# Design review: a minibinder against a Clostridium HI0074 family protein

Target sequence: MNSLNNERLKYISISMQDVIKDLDEIISIYDSQPIVIQKHLEQSFRTSFLQYKELLGNYMSQCLKILAISVNKITYADAIELCIKEEFLPKNEIVLYKTLSKFRNDTAHVYKKPPFKVLIEFYKEHRDFLINIIKTINSVIKKG

Starting binder sequence: MRERQVSPAQRFLLDLLESLLQRVMSAPANNDEAFEVKFPIFHAVNRALISLIRQIARENEAEAEEEEEEEEDD

Computed backbone of the complex, before any changes:
Amino acid sequence: MNSLNNERLKYISISMQDVIKDLDEIISIYDSQPIVIQKHLEQSFRTSFLQYKELLGNYMSQCLKILAISVNKITYADAIELCIKEEFLPKNEIVLYKTLSKFRNDTAHVYKKPPFKVLIEFYKEHRDFLINIIKTINSVIKKG
Amino acid sequence: MRERQVSPAQRFLLDLLESLLQRVMSAPANNDEAFEVKFPIFHAVNRALISLIRQIARENEAEAEEEEEEEEDD
Repeated sequence: MNSLNNERLKYISISMQDVIKDLDEIISIYDSQPIVIQKHLEQSFRTSFLQYKELLGNYMSQCLKILAISVNKITYADAIELCIKEEFLPKNEIVLYKTLSKFRNDTAHVYKKPPFKVLIEFYKEHRDFLINIIKTINSVIKKG
Repeated sequence: MRERQVSPAQRFLLDLLESLLQRVMSAPANNDEAFEVKFPIFHAVNRALISLIRQIARENEAEAEEEEEEEEDD
């Protein structure tokens, strides 16, 4: 039983859960706020969503290390398919993983940020997908 | 209904935390070691920002409830 990665995987899982709670709270309070607060909530939502994505990327890097695969020699799509095959990620359409991946590249380019409405609609529609990723990570931890 | 605003101190803190968050997000995380340094800082700043926003929201919500219970004088 390999326990060397368990503390890092637990940190990732707990952090992703905290991000989900924060996203949910932002949504629950957003409509009742004055515009100046809404703008800060939009930015907090964007950054929290990007934080979830960075945690997922780090998790996948850990999974590839377990599989003895160099992160520099595999495409994102191939890495996702392999992680699904190995049960490190829940089965889902690759397009959802690719859509999620696209949001990370726009943080450094202000005029290229995804609109808040696009992010919140994606989250509301696919919240269960994001939760299932966390559940799968927790299952991997328990096996380890 | 008067527009609810944040206090000048709250505006300063919100702007400061958001600026720090933007700076942390801009830092490169091109390897595992950089990610391990960047993420805890990002997480702490983001939680502080969200916590402050939640507190402001609770204060605004409590004020709205008091106005409704006290029956506004027209």

The target was a nucleotidyltransferase substrate binding protein of the HI0074 family from Clostridium, or possibly one domain of it, and the binder was a 74-residue minibinder. The structures and the differences in binding all came from computed predictions, not measurements.

## The site

The site on the target was mostly helical. P34, I37, H40 and L41 formed a fairly nonpolar patch at one end, and D18, D22 and E25 made an acidic edge. Y11, T47, S48, Q51, E54 and L55 gave the centre a mixed character, while the basic R8 and K65 marked the other end.

The starting binder laid helix 2 along this surface, from D32 to I56. Its helix 1 added contacts through L14, E18, L21 and M25. Each mutant was made from the running best and compared with it.

## Binder helix 1 and the face of helix 2

The first mutant combined R to I at position 11 with L to Y at position 14, and was predicted to be strongly unfavorable for binding. In helix 1, R11 had only grazed target V36, while L14 had rested against target H40. The mutant could not be placed reliably on the target, so its contacts were unknown. Tyrosine may have been too bulky beside H40, but either change could have been responsible, and both were dropped.

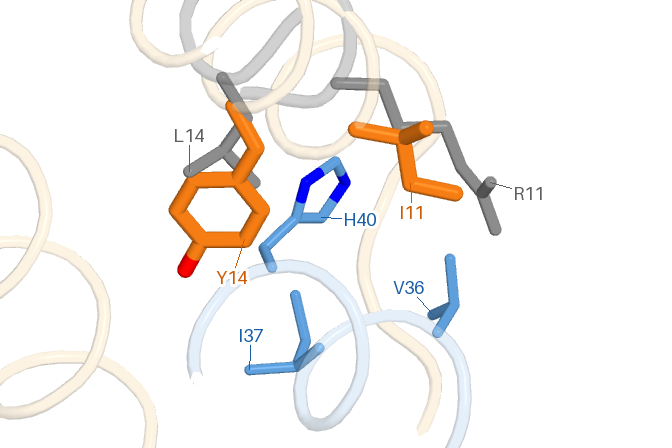
R to I at position 11 and L to Y at position 14, with old side chains in gray, new ones in orange, and target V36, I37 and H40 in blue. Only one of the repeated predictions is pictured each time, with dashes for its possible hydrogen bonds; only those that persist from model to model count as bonds in the text.

N to D at position 46 appeared to impair predicted binding. N46, midway along helix 2, had formed a hydrogen bond with target S48, and the mutant gave no dependable bound structure. Aspartate has nearly the shape of asparagine but is negative and lacks its side-chain hydrogen-bond donor, either of which could have mattered near the target's acidic edge. N46 was kept.

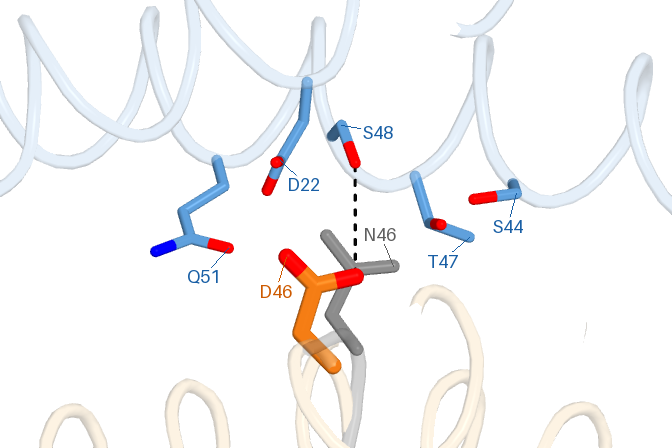
N to D at position 46, with target D22, S44, T47, S48 and Q51.

The binder carrying D to E at position 32 and I to E at position 50 fell far short of the running best in predicted binding. D32 had made a salt bridge with target K65, and I50 had lain against target D22. How the mutant sat on the target was uncertain. The first change only lengthened an acid, whereas the second put a negative charge opposite another. Repulsion at position 50 was therefore the likelier explanation, though it was not tested alone, and neither change was kept.

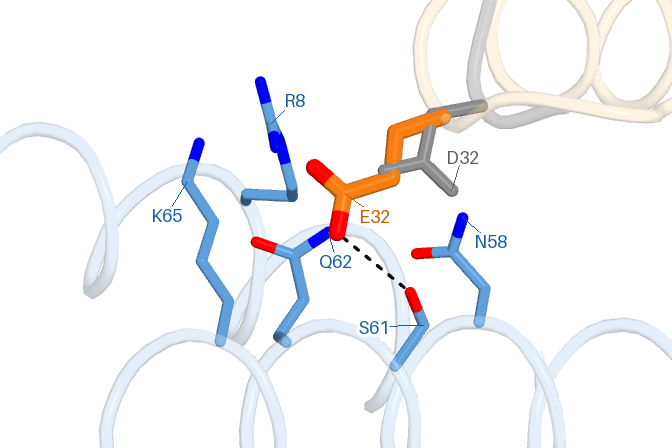
D to E at position 32, with target R8, N58, Q62 and K65.

Q to A at position 22, together with N to D at position 46, was computed to be unfavorable for binding. Binder Q22 had been at the fringe of target Q43 and K113, and N46 had bonded to target S48. Again no trustworthy complex emerged. Trimming the peripheral glutamine did not rescue the aspartate, and the starting design remained the running best.

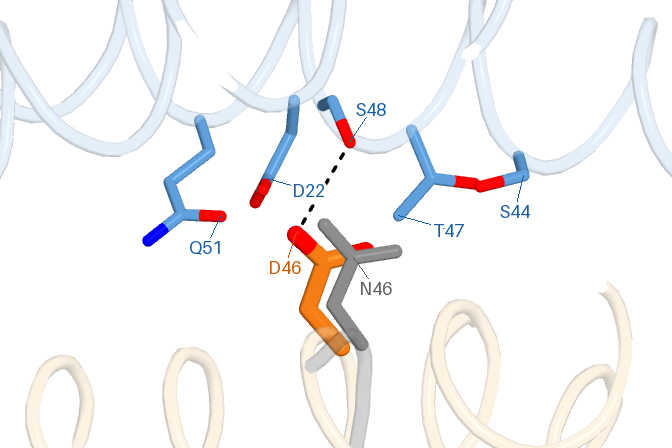
N to D at position 46, among target D22, S44, S48 and Q51.

## The centre, around target Y11 and Q51

R to F at position 4 with F to Q at position 39 appeared to improve predicted binding. In the binder's opening loop, F4 settled against target P34, which the arginine had hardly reached. In helix 2, F39 had covered target Y11, S15, Q51 and L55. Q39 kept all but S15 and added hydrogen bonds to target Q51 and E54, including a backbone bond with Q51. Binder M25 also reached target E54. An amide plausibly satisfied this polar centre better than a phenyl ring, while the new ring suited a proline surface. The credit could not be divided, and both changes were carried forward.

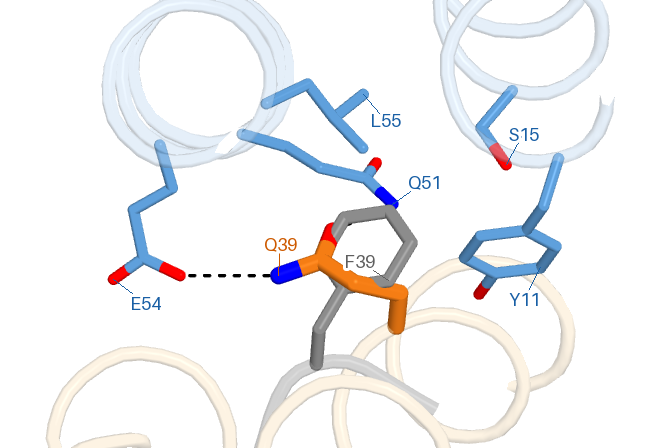
F to Q at position 39, with target Y11, S15, Q51, E54 and L55.

The mutant with F to L at position 42 outperformed the running best in modelled binding by a wide margin. F42 had pressed against target T47, S48 and Q51, and the smaller leucine retained T47 and Q51. Binder N46 gained contact with target S44 but lost a hydrogen bond to target D22. Binder M25 drew away from target Q51, as did binder F35 from target Y11. Added contact thus did not explain the gain; perhaps leucine let the helices seat more comfortably than the rigid ring had. L42 joined the running best.

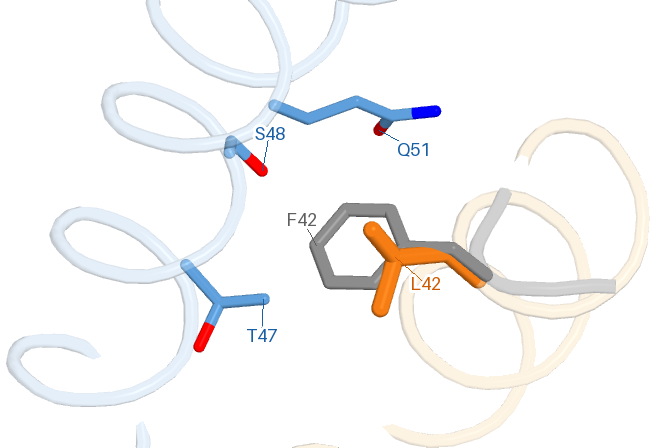
F to L at position 42, with target T47, S48 and Q51.

L to M at position 14 plus F to Y at position 35 was predicted to be very unfavorable for binding. M14 kept the contact with target H40 and extended to I37. Y35 stayed against target E54 and N58 but lost L55, suggesting that the hydroxyl displaced the ring from its nonpolar partner. Binder L42 left target T47, and gains elsewhere, including a salt bridge from binder D32 to target K65, did not save the mutant. Neither change was isolated or kept.

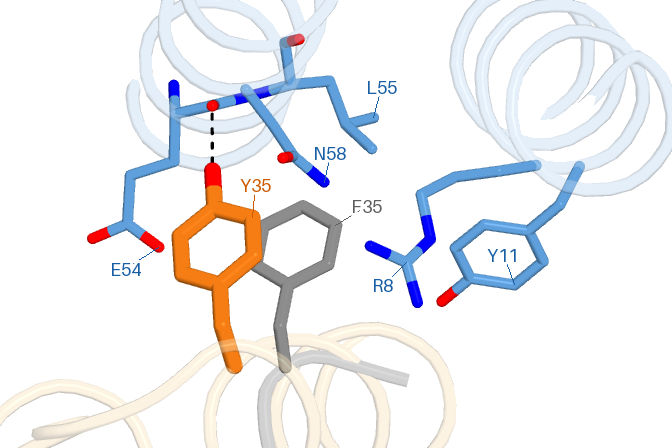
F to Y at position 35, with target Y11, E54, L55 and N58.

D to N at position 15 with P to D at position 40 appeared to strengthen computed binding. Position 15 stayed at the margin of target H40. P40 had only brushed target Y11, whereas D40 lay against it and formed a hydrogen bond. Binder D32 gained a hydrogen bond to target Q62 and a salt bridge with K65, although binder L42, I50 and R54 lost contact with target T47, D22 and I29, respectively. A carboxylate is a good partner for a tyrosine hydroxyl, and removing proline may have steadied helix 2, but N15 could also have contributed. Both changes were carried forward.

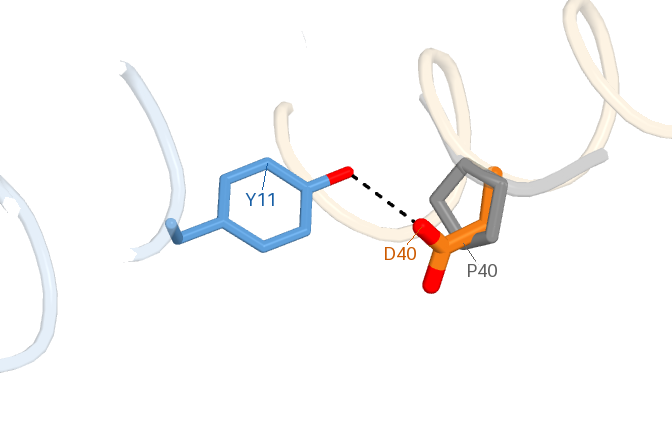
P to D at position 40, with target Y11.

## The flanks and the patch around target E54

The binder carrying S to N at position 26 and A to I at position 57 roughly matched the running best in predicted binding. Neither residue at position 26 held a lasting contact. Late in helix 2, I57 closed the gap that alanine had left to target Q33, but binder I53 and R54 lost packing against target I37 and E25, respectively. Gains and losses may have cancelled, and the pair was not adopted.

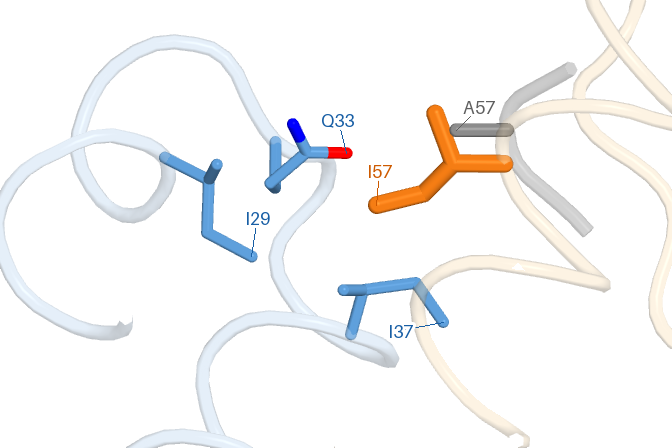
A to I at position 57, with target I29, Q33 and I37.

E to Q at position 18 with K to R at position 38 was unfavorable for modelled binding. Q18 preserved the hydrogen bond to target H40 and the contact with Q43, and R38 preserved the salt bridge with target E54. Binder Q39 shifted its packing from target Y11 to Q51. These modest differences did not explain the decline, and the running best stood.

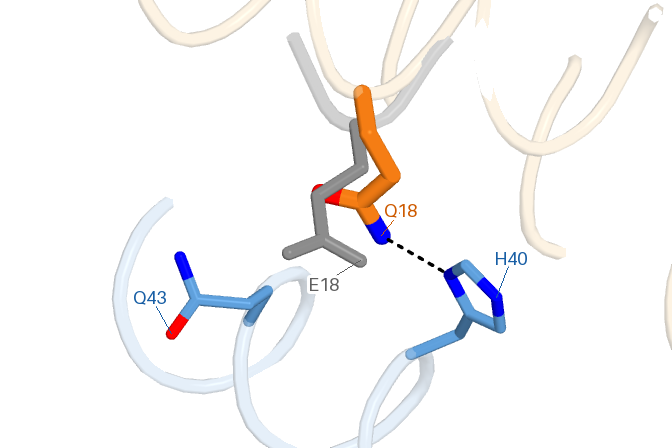
E to Q at position 18, with target H40 and Q43.

M to L at position 25 appeared to have essentially no effect on predicted binding. From helix 1, methionine had touched target T47, L50 and E54; leucine held the first two and traded E54 for N105. Either aliphatic side chain seemed adequate to cover this patch, and M25 stayed.

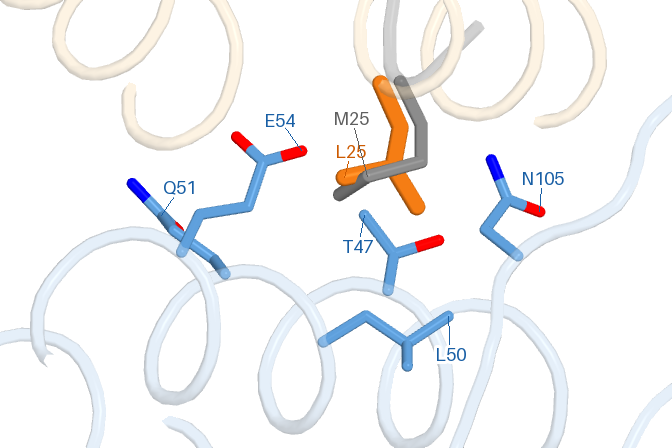
M to L at position 25, with target T47, L50, E54 and N105.

The mutant with L to I at position 14 and K to H at position 38 underperformed the running best in computed binding. I14 still met target H40, but H38 scarcely reached target E54, and the lysine's salt bridge was gone. Binder E18 and Q39 also lost contact with target Q43 and L55, respectively. Histidine is shorter than lysine and mostly uncharged, so the missing ion pair was a plausible cause, although the branching of isoleucine might also have cost something. Both changes were discarded.

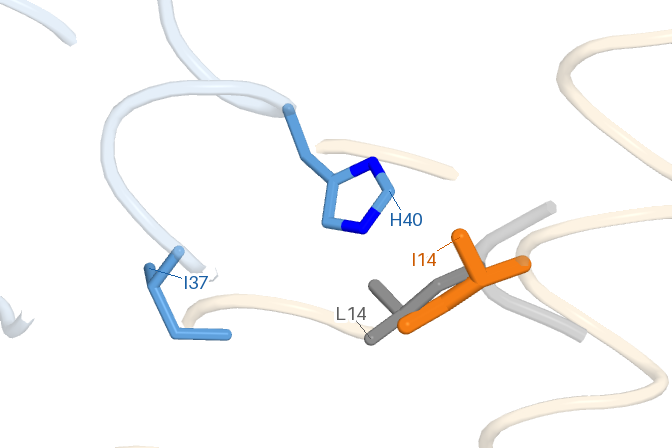
L to I at position 14, with target I37 and H40.

F to N at position 35 with E to Y at position 36 was predicted to be unfavorable for binding. N35 offered a hydrogen bond to target N58 in place of the ring's broad contact with E54, L55 and N58. Y36 kept the packing and backbone hydrogen bond with target Y11 but gave up the salt bridge with R8, and binder D32 lost its bridge to target K65. Reduced nonpolar cover, weaker charge pairing or both could have accounted for the result, and the mutant was set aside.

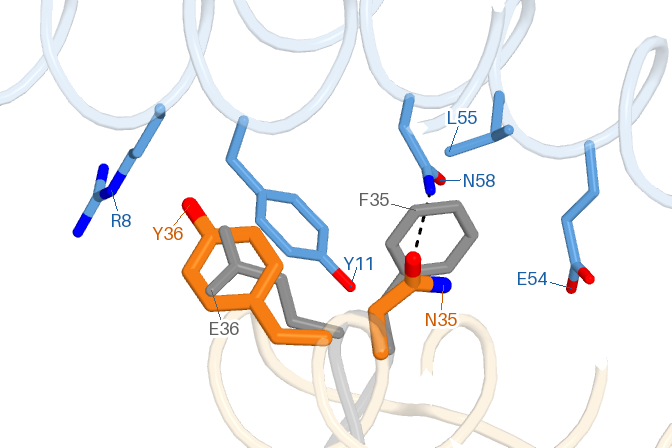
F to N at position 35 and E to Y at position 36, with target R8, Y11, E54, L55 and N58.

S to N at position 26 with A to G at position 34 appeared to leave modelled binding about where it was. Neither position engaged the target consistently, before or after, which probably explained the tolerance, even though glycine tends to loosen a helix. The running best was unchanged.

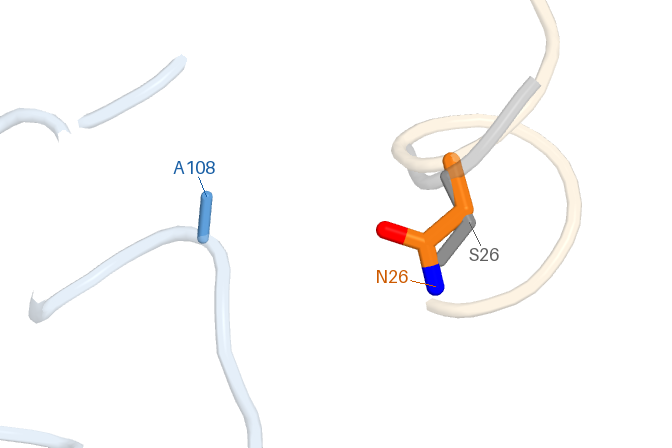
S to N at position 26, with target A108.

## Binder helix 2 along the acidic edge and centre

The binder carrying R to H at position 54 and A to I at position 57 was about level with the running best in predicted binding. H54 replaced the salt bridge to target E25 with a hydrogen bond and leaned on target I29. I57 again reached target Q33, while binder I53 again left target I37. The ion pair at position 54 seemed replaceable by other contacts, but neither change was adopted.

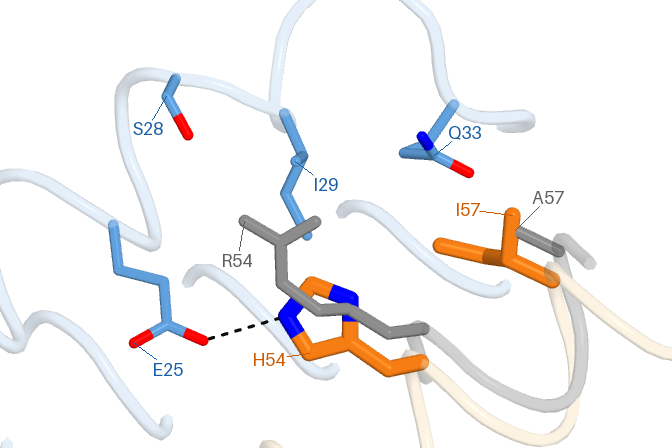
R to H at position 54 and A to I at position 57, with target E25, S28, I29 and Q33.

Q to E at position 22 with R to H at position 54 was about neutral for computed binding. Where binder Q22 had only skimmed target Q43, E22 rested against it and formed a salt bridge with target K113. H54 made the same exchange at target E25 and I29 as before. Exposed salt bridges compete with water, which may be why gaining one and losing another mattered little. The pair was not retained.

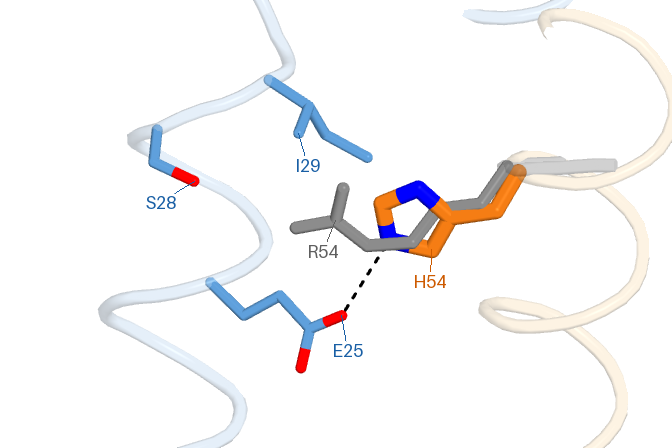
R to H at position 54, with target E25, S28 and I29.

H to S at position 43 with I to L at position 50 appeared to make little difference to predicted binding. H43 had contacted target D18 and hydrogen-bonded to D22, whereas the short serine bonded to target Q51. L50 kept target I26 and moved from E25 to D22, and binder R47 lost its salt bridge with target E25. This edge seemed to accept alternative arrangements, and the running best stayed.

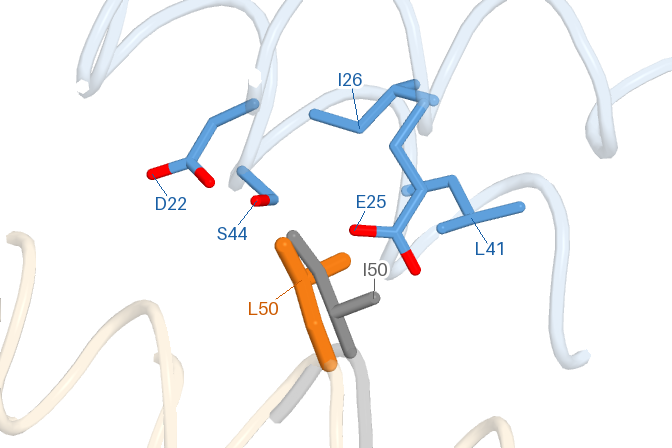
I to L at position 50, with target D22, E25 and I26.

The mutant with I to F at position 50 roughly equalled the running best in modelled binding. The larger ring added target D22 to the isoleucine's contacts with E25 and I26. Binder H43 turned from target D22 toward S15, V19 and Q51, and binder D32 lost its bridge to target K65. There was apparently room for a larger nonpolar residue but no net reward, so I50 was kept.

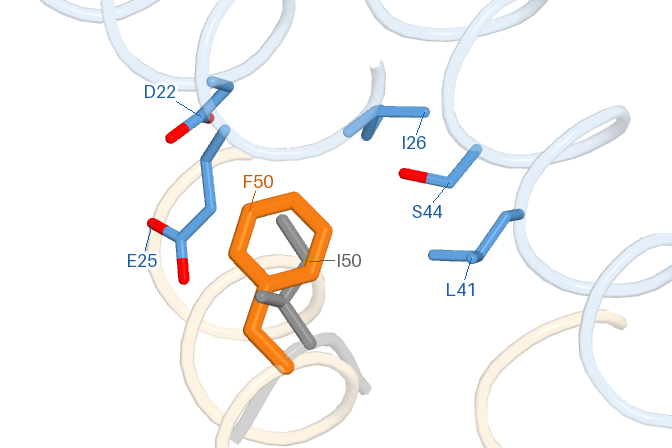
I to F at position 50, with target D22, E25, I26, L41 and S44.

Q to K at position 39 with L to Y at position 49 was predicted to be unfavorable for binding. K39 formed a salt bridge with target E54 and still hydrogen-bonded to Q51, but lost the backbone bond with Q51 and the contact with L55. Y49 lay against target H40 and S44, which leucine had hardly met, and hydrogen-bonded to H40. Binder E18 lost its own bond to that histidine, and binder I53 left target I37. Either new side chain may have displaced better interactions than it supplied, and neither was kept.

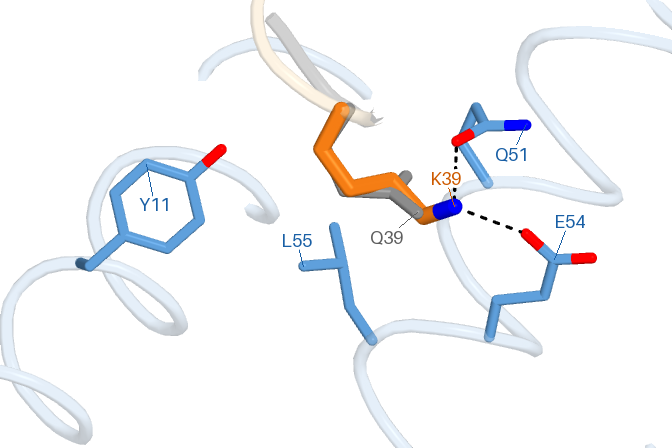
Q to K at position 39, with target Y11, Q51, E54 and L55.

## The whole interface

The best design overall was: MREFQVSPAQRFLLNLLESLLQRVMSAPANNDEAFEVKQDILHAVNRALISLIRQIARENEAEAEEEEEEEEDD

It carried R to F at position 4, D to N at position 15, F to Q at position 39, P to D at position 40 and F to L at position 42. Its predicted binding was far better than that of the starting design, and its interface was modelled with confidence.

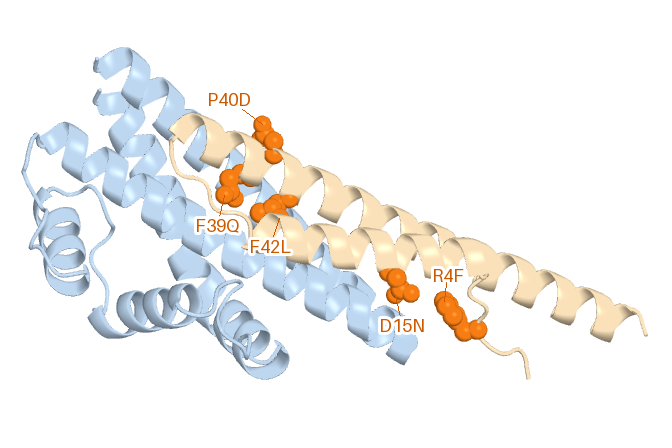
The final complex, with the target in pale blue, the binder in pale orange and the side chains that differ from the start as orange spheres.

## What the target wanted from a binder

At the centre, the predictions favored moderate size and matched hydrogen bonding. The clearest preference was for leucine over phenylalanine at binder position 42, opposite target Q51. They also favored designs with Q39 bonding to target Q51 and E54, D40 bonding to target Y11, and F4 covering target P34 and I37, although each arrived with a second change. Binder position 46, facing target S44 and S48, did better as a neutral amide than as an acid.

Around that centre, the favored design kept binder F35 over target L55, K38 paired with target E54, and the acids D32 and E36 toward the target's basic end. Binder L14 and E18 met target H40, and binder I53 covered target I37 and L41. Replacements at binder positions 14, 35 and 38 always came in pairs with poorer predicted binding, which argued for caution without fixing the blame. Binder positions 25 and 50 accepted other nonpolar residues, and positions 26, 34, 43, 54 and 57 tolerated what was tried.

The predictions argued against aspartate at binder position 46 and an aromatic ring at 42, and less certainly against an acid at 50 or a more polar residue at 35. They gave no reason to add contacts for their own sake, since new salt bridges and larger rings also appeared in mutants that did no better, or did worse.